Fitting an antibody to an ArsR-type helix-turn-helix domain

A surface that mixes hydrophobic side chains with carboxylates poses two chemical problems at once. Hydrophobic groups are favorably removed from water, whereas charged groups give up their water only at a cost. The target here, an HTH arsR-type domain-containing protein from Actinomycetes, presented such a site, with leucines and isoleucines on its helices and acidic residues both among them and in an adjoining loop.

Target sequence: MLADPTRLQLAGLLLDEEQSVSELATQLGKPVPAVSQHLAKMRMARLVTTRKVGTSVLYRVENGHVRQLVIDTIGHVEHLLDDVPAHHRAEGSAS

Starting antibody Fv: VH: EVQLVESGAEVKKPGSSVKVSCMASGGTFLLYAFSWVRQAPGQGLEWMGGINTLLGKANYAQKFQGRVTITADASTSTVYMELSSLRSEDTAVYYCARTYRYPSPRYGAANLGVWGQGTTVTVSS VL: QSALTQPASLSGSPGQSITISCSGSSSNIGFGDYVSWYQQHPGKAPKLIIYDVSKRPSGVSDRLSGSKSGTTASLTISGLQAEDEADYYCSSDEGSGTAVFGGGTKLTVL

The two are predicted to dock like this:
Amino acid sequence: MLADPTRLQLAGLLLDEEQSVSELATQLGKPVPAVSQHLAKMRMARLVTTRKVGTSVLYRVENGHVRQLVIDTIGHVEHLLDDVPAHHRAEGSAS
Amino acid sequence: EVQLVESGAEVKKPGSSVKVSCMASGGTFLLYAFSWVRQAPGQGLEWMGGINTLLGKANYAQKFQGRVTITADASTSTVYMELSSLRSEDTAVYYCARTYRYPSPRYGAANLGVWGQGTTVTVSS
Amino acid sequence: QSALTQPASLSGSPGQSITISCSGSSSNIGFGDYVSWYQQHPGKAPKLIIYDVSKRPSGVSDRLSGSKSGTTASLTISGLQAEDEADYYCSSDEGSGTAVFGGGTKLTVL
Repeated sequence: MLADPTRLQLAGLLLDEEQSVSELATQLGKPVPAVSQHLAKMRMARLVTTRKVGTSVLYRVENGHVRQLVIDTIGHVEHLLDDVPAHHRAEGSAS
Repeated sequence: EVQLVESGAEVKKPGSSVKVSCMASGGTFLLYAFSWVRQAPGQGLEWMGGINTLLGKANYAQKFQGRVTITADASTSTVYMELSSLRSEDTAVYYCARTYRYPSPRYGAANLGVWGQGTTVTVSS
Repeated sequence: QSALTQPASLSGSPGQSITISCSGSSSNIGFGDYVSWYQQHPGKAPKLIIYDVSKRPSGVSDRLSGSKSGTTASLTISGLQAEDEADYYCSSDEGSGTAVFGGGTKLTVL
């Protein structure tokens, strides 16, 4: 679900601000239809919800629990990038 | 406590390039955007550009487009700014700064809550 | 030529209130609610004192308040103290992912 890099980036961009699909597509440098498909999957999974303002549809994270899930997922991805995995240090009984 | 530690002072000749680093400690690097802001002696603050670390996407002030490159390395929590074709008027203190809020498409650099102490770059012939 | 215009200098007496203006356009201050203010003492890095027009970061005194009307943002410092003597900069997002600073205001407390 958030394992897809594009969906994780979309979720990160929605943490503090509602945005339209065109705004998100511009930031990602991707076609609107491609971003719309990702957002549709995220909406079906209840990660995001929508609000209509005039003729615009704005996306936001579903709730505070999803917001925290996205924050924790980004933190986990960062840990994977920062650390050298312990298994190249002779794992198991070696220390 | 979040800290930004910049690389040391540089003395450069006109026409050369400088690359300044900014290492972030504390917090989650990928949740924030970073900016580079410079200040020439006796002058005001000038926004040069910024980077959304989650996207790996930089935006630059028009004045610096083509001369500045901003990059980020999440594995070392470090942001870089490289300024090329240096002139004497590029003599300034170069600050890195991190947003107070999480990044969004509308974040150019409007809420820079954490600042490095600055890197003095002197360009002289 | 900053896109955001601030008075070059202002002065006030201890205990007074003072307001610093920041005039922009529809493409910056008028674009959205992404105005910030910074305080800078001599030899120090800038410090964020106001973000999102009117919000204060943790640890910033409630003597400092921000607002905007149309394309003009304002910073008000009430109960002026000697430590308020500093340079003050406004900034705004420009909607394209870029930002701009005002030219700065030197505040003197007499």

Residues are numbered sequentially along each chain, not by an antibody scheme, and binder residues are marked VH or VL. All structures and binding changes were predicted computationally, and none was confirmed by measurement.

In the starting model, CDR-H1 lay against target Ile71, Ile74 and Glu78, and CDR-H2 against target Gln9, Gly12, Leu13 and Gln27. CDR-H3 reached the acidic loop containing target Asp16 and Glu17, where VL Tyr34 added a hydrogen bond. Each variant was made from, and compared with, the best design up to that point, called the parent sequence.

The variant carrying VH T28N showed a large loss of predicted affinity. VH Thr28 had rested against target Ile74 and Glu78, and with asparagine the complex could not be modelled reliably. Asparagine lacks threonine's methyl group and branching next to the backbone, which may have suited this partly hydrophobic spot.

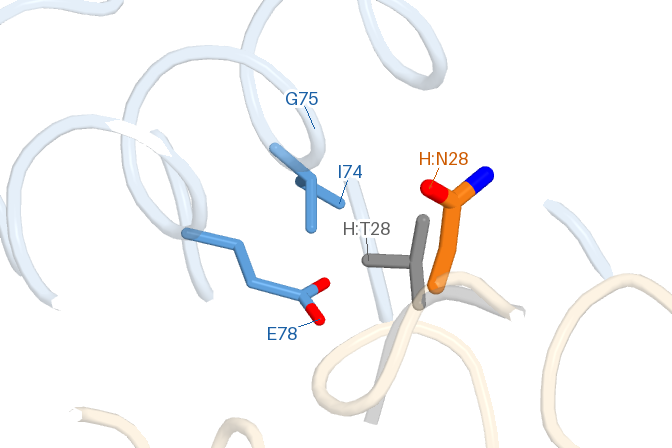
VH T28N is shown with the old side chain in gray, the new one in orange, and target Ile74, Gly75 and Glu78 in blue. Throughout, dashed lines are the polar contacts of just the one model drawn; the description keeps to bonds found in a majority of the models.

With VH L55I, the binder was predicted to bind more avidly. This CDR-H2 residue kept its contacts with target Gln9 and Leu13 but exchanged target Gln27 for Leu28. Leucine and isoleucine differ only in where they branch, so the gain plausibly came from pointing the same hydrophobic bulk at a less polar partner. This variant became the parent sequence.

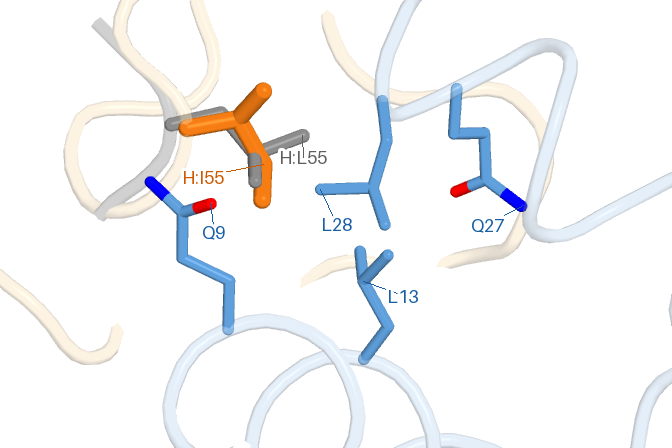
VH L55I is shown beside target Gln9, Leu13, Gln27 and Leu28.

When VH L30F/S104R was made, computed binding fell sharply. VH Leu30 had lain against target Ile74 and Glu78, with a backbone hydrogen bond to the latter, and VH Ser104 had a backbone hydrogen bond to target Asp16. No dependable model emerged. Both replacements added bulk, so crowding was possible, but neither could be blamed individually.

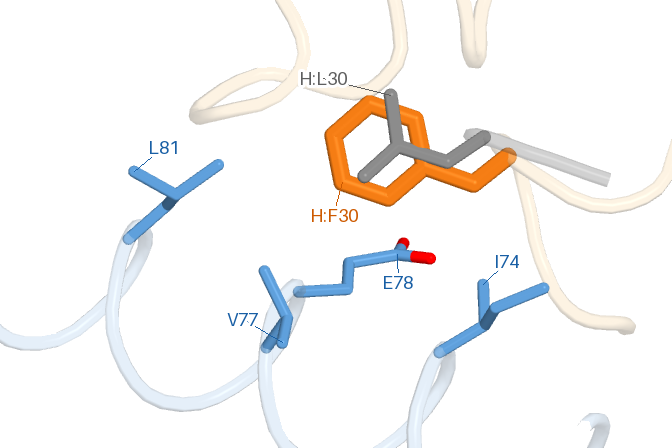
VH L30F is shown with target Ile74, Val77, Glu78 and Leu81.

For VH F29A, binding was expected to be much weaker than that of the parent sequence. VH Phe29 had bonded to target Glu78 only through its backbone, which alanine also has, yet the variant could not be placed with confidence. The ring may have supported the shape of CDR-H1 from within the antibody.

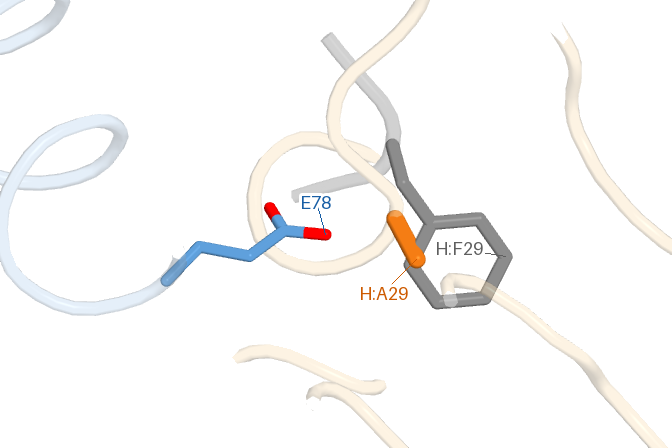
VH F29A is shown near target Glu78.

Compared with the parent sequence, VH L30R showed a large drop in modelled affinity. Arginine kept the backbone hydrogen bond to target Glu78 and added a salt bridge to it. However, the contact with target Ile74 disappeared, the binder shifted, and framework residue VH Ser75 left target Leu81. The charge pair apparently could not repay the lost hydrophobic fit.

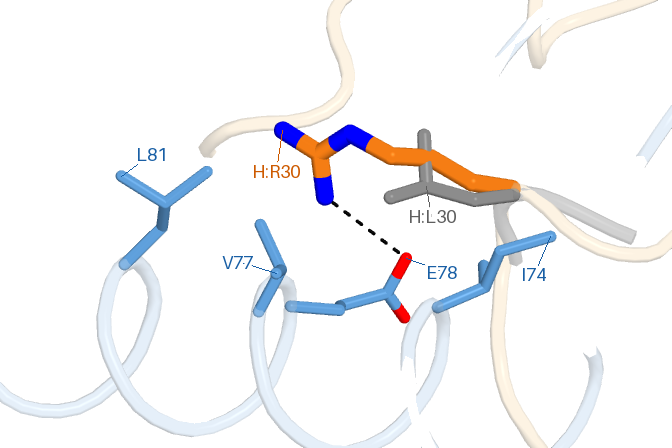
VH L30R is shown among target Ile74, Val77, Glu78 and Leu81.

With VH T28P/I55L, the binder was predicted to hold the target far less tightly. VH Pro28 lost threonine's contact with target Ile74 and only grazed Glu78, while VH Leu55 turned from target Leu28 back to Gln27. A new contact between VH Pro103 and target Leu15 did not compensate. Because the pair also undid an earlier gain, proline's own cost was uncertain.

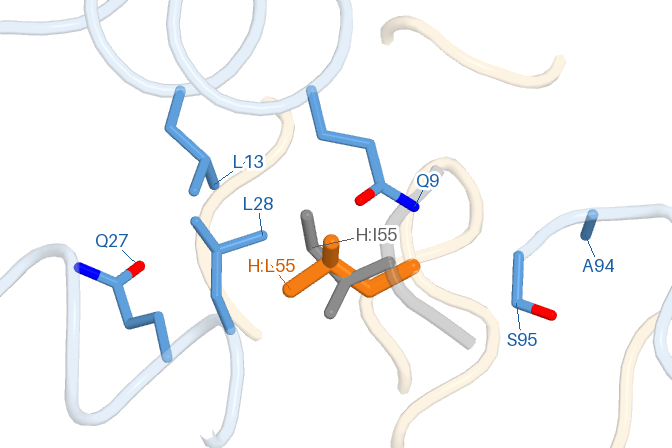
VH I55L is shown with target residues including Gln9, Leu13, Gln27 and Leu28.

When VH P105R was introduced, predicted binding went up. In CDR-H3, proline had touched target Glu17 and Gln19 and made a backbone hydrogen bond to Gln27. Arginine instead formed salt bridges with target Glu17 and Glu23, and this charge pairing probably drove the gain. VH Ser104 also acquired a hydrogen bond to target Glu17, though VH Leu54 lost touch with target Gly12. The replacement was carried forward.

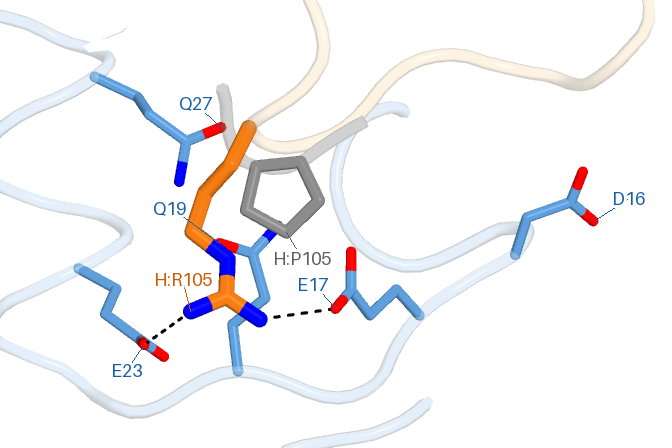
VH P105R is shown with target Asp16, Glu17, Gln19, Glu23 and Gln27.

For VH L54R/R105N, expected binding was far below that of the parent sequence. VH Leu54 had lain against target Gln9 and hydrogen-bonded to it through the backbone, while VH Arg105 had bridged target Glu17 and Glu23. Removing that charge probably hurt, but with two changes and no trustworthy model, the loss could not be apportioned.

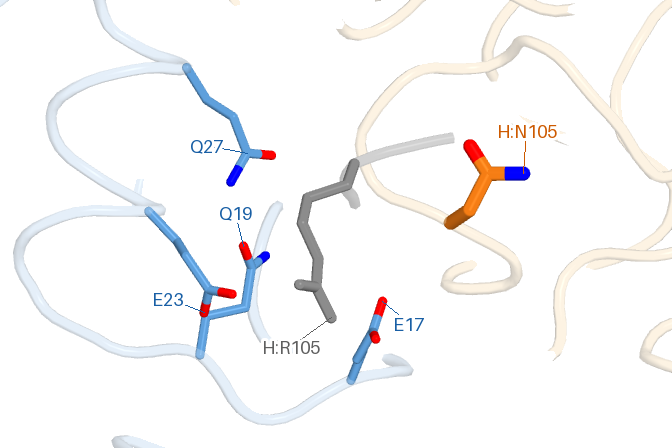
VH R105N is shown with the variant overlaid on the earlier design's pose, beside target Glu17, Gln19, Glu23 and Gln27.

The variant carrying VH S104G showed a gain in predicted affinity. Serine had touched and hydrogen-bonded to target Glu17, whereas glycine only brushed target Leu13, Glu17, Gln19 and Gln27. VH Ser75 also lost a contact with target Arg89. The contacts therefore did not explain the gain, although glycine's backbone freedom may have eased the fit of the loop. It joined the parent sequence.

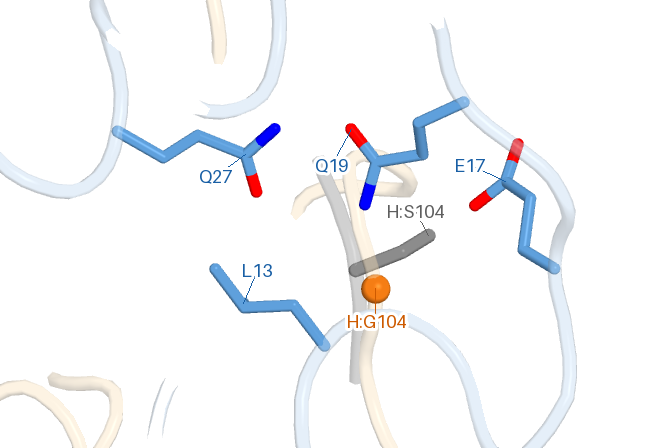
VH S104G is shown near target Leu13, Glu17, Gln19 and Gln27.

With VH K57E/Y102I, the binder was expected to bind much less avidly. VH Lys57 had donated a hydrogen bond to the backbone of target Thr26, which a carboxylate cannot do, and glutamate merely skimmed target Gln27. VH Tyr102 had spanned target Leu15, Asp16, Arg67 and Ile71, but isoleucine reached only Leu15. VH Arg105 also lost packing, though VH Leu54 regained target Gly12. Either replacement could have caused the decline.

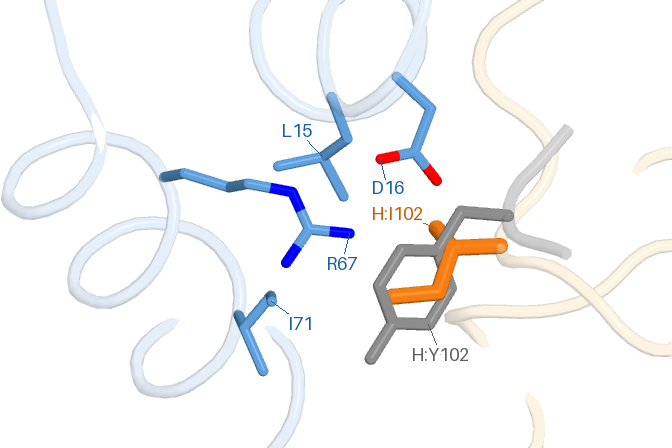
VH Y102I is shown with target Leu15, Asp16, Arg67 and Ile71.

When VH T28Y was made, computed binding went down. Threonine by then touched only target Glu78, while tyrosine touched Gly75 as well, so the contacts offered no clear explanation. Together with the asparagine and proline variants, this suggested that threonine's particular shape and backbone preferences suited the position.

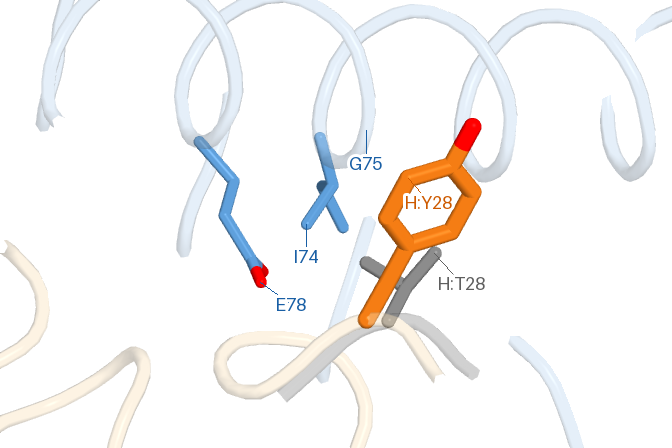
VH T28Y is shown beside target Ile74, Gly75 and Glu78.

For VH F29R/Y102E, binding was predicted to be far weaker, and no reliable arrangement of the complex was found. Charges replaced both the VH Phe29 ring and the VH Tyr102 ring that had covered target Leu15 and Ile71. The new glutamate might also have been repelled by target Asp16, but the two replacements were not tested separately.

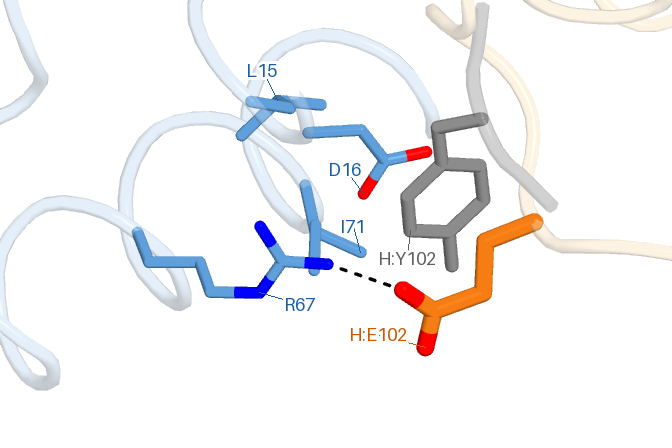
VH Y102E is shown among target Leu15, Asp16, Arg67 and Ile71.

Compared with the parent sequence, VH R101G showed essentially no change in predicted affinity. Arginine had formed a salt bridge with target Asp16 in the starting design but hardly reached it in this parent sequence, so there was probably little to lose. Glycine made no persistent target contact, and VH Arg105 lost its contact with target Gln19. VH Arg101 was retained.

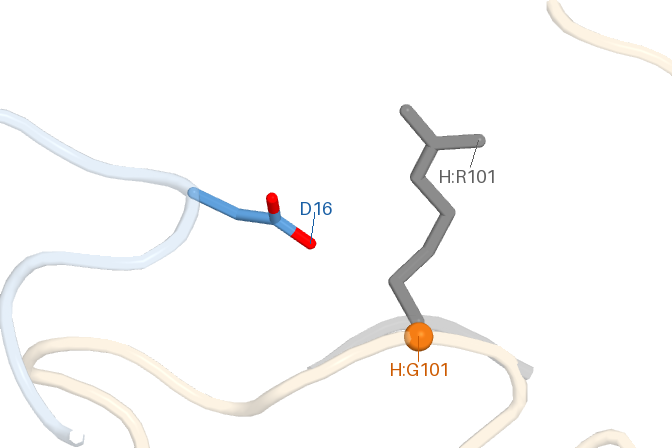
VH R101G is shown near target Asp16.

With VH L30A/L54V, the binder was predicted to bind far more weakly. These leucines had each combined packing with a backbone hydrogen bond, VH Leu30 at target Glu78 and VH Leu54 at target Gln9. Shortening both may have loosened CDR-H1 and CDR-H2 together, though the model was too uncertain to show this.

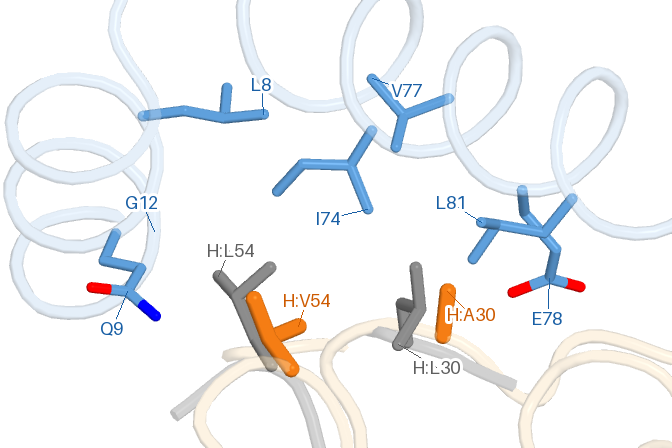
VH L30A/L54V is shown overlaid on the earlier design's pose, with target Leu8, Gln9, Gly12, Ile74, Val77, Glu78 and Leu81.

When VH T53A/P103A was introduced, modelled binding rose. VH position 53 had no lasting target contact before or after, and VH Ala103, like proline, only grazed target Gly12 and Leu13, adding a faint touch on Asp16. Elsewhere, VH Leu30 settled against target Ile74 and VH Arg101 against target Asp16. The benefit thus seemed indirect, perhaps an adjustment of the loops, and could not be credited to either alanine alone. Both were carried forward.

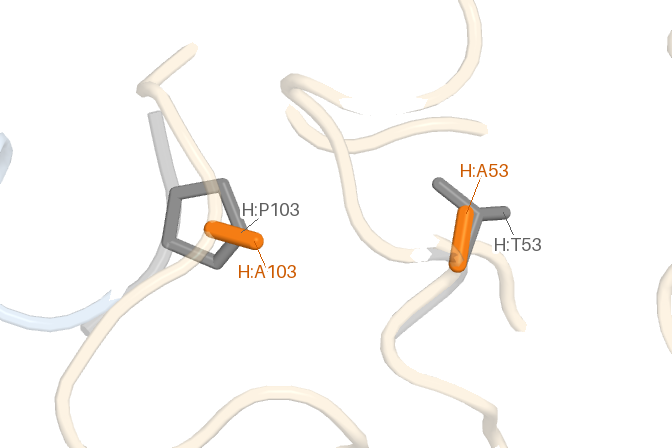
VH T53A/P103A is shown with no target residue near enough to be drawn.

For VH F29Y, binding was expected to be weaker than that of the parent sequence. The backbone hydrogen bond to target Glu78 persisted, so the target contacts did not account for the loss. If the ring supported CDR-H1 internally, an added hydroxyl may have disturbed it, though less than removing the ring had.

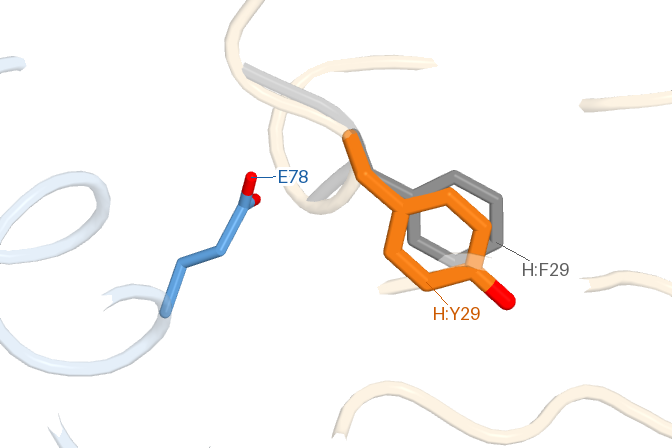
VH F29Y is shown beside target Glu78.

The variant carrying VH R105E showed a large loss of predicted affinity. Arginine had formed salt bridges with target Glu17 and Glu23, hydrogen-bonded to the Glu18 backbone and touched Gln19. Glutamate instead placed a negative charge close to target Glu17, and VH Arg101 lost its salt bridge to target Asp16. VH Arg106 paired with target Glu23 and VH Thr28 regained target Ile74, but repulsion and the lost bonds apparently outweighed both.

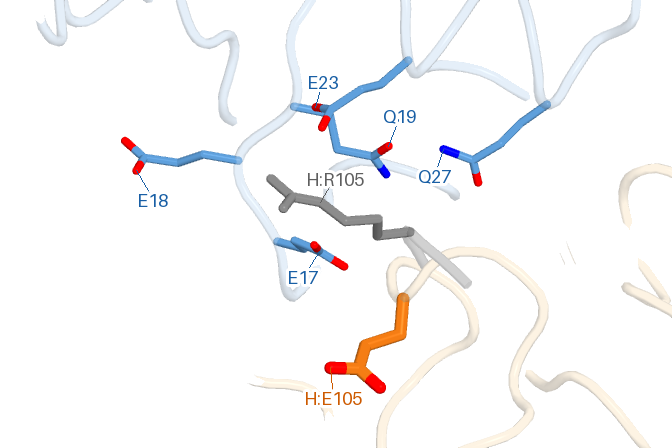
VH R105E is shown with target Glu17, Glu18, Gln19, Glu23 and Gln27.

The best design overall carried VH T53A/L55I/P103A/S104G/P105R, with VL unchanged. It was predicted to bind far better than the starting design, and its interface was modelled with confidence.

Final design: VH: EVQLVESGAEVKKPGSSVKVSCMASGGTFLLYAFSWVRQAPGQGLEWMGGINALIGKANYAQKFQGRVTITADASTSTVYMELSSLRSEDTAVYYCARTYRYAGRRYGAANLGVWGQGTTVTVSS VL: QSALTQPASLSGSPGQSITISCSGSSSNIGFGDYVSWYQQHPGKAPKLIIYDVSKRPSGVSDRLSGSKSGTTASLTISGLQAEDEADYYCSSDEGSGTAVFGGGTKLTVL

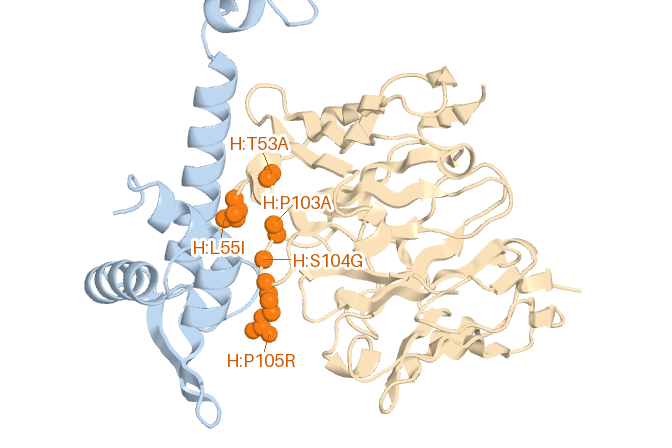
The final complex is shown with the target in pale blue, the binder in pale orange, and side chains that differ from the start as orange spheres.

Against the target's helices, the predictions favored hydrophobic side chains of closely matched shape. VH Leu30 and Leu31 covered the region around target Ile74, VH Leu54 met target Gln9 and Ile74, and isoleucine outdid leucine at VH 55, beside target Leu13 and Leu28. The aromatic VH Tyr102 spanned target Leu15, Arg67 and Ile71. Threonine at VH 28 and phenylalanine at VH 29 were preferred where the CDR-H1 backbone bonded to target Glu78.

At the acidic loop, the predictions favored arginine at VH 105, reaching target Glu17 and Glu23, with glycine just before it and the pair of alanines at VH 53 and 103. VH Arg101 paired with target Asp16, though it had been dispensable in an earlier parent sequence. VL Tyr34 hydrogen-bonded to target Glu17, and VH Lys57 to the backbone of target Thr26. The evidence for VH 54, 57 and 102 came only from paired replacements, and VH Leu31 and VL Tyr34 were never varied.

The predictions disfavored a negative charge at VH 105, removing or hydroxylating the ring at VH 29, and giving up the hydrophobic fit at VH 30, even in exchange for a salt bridge.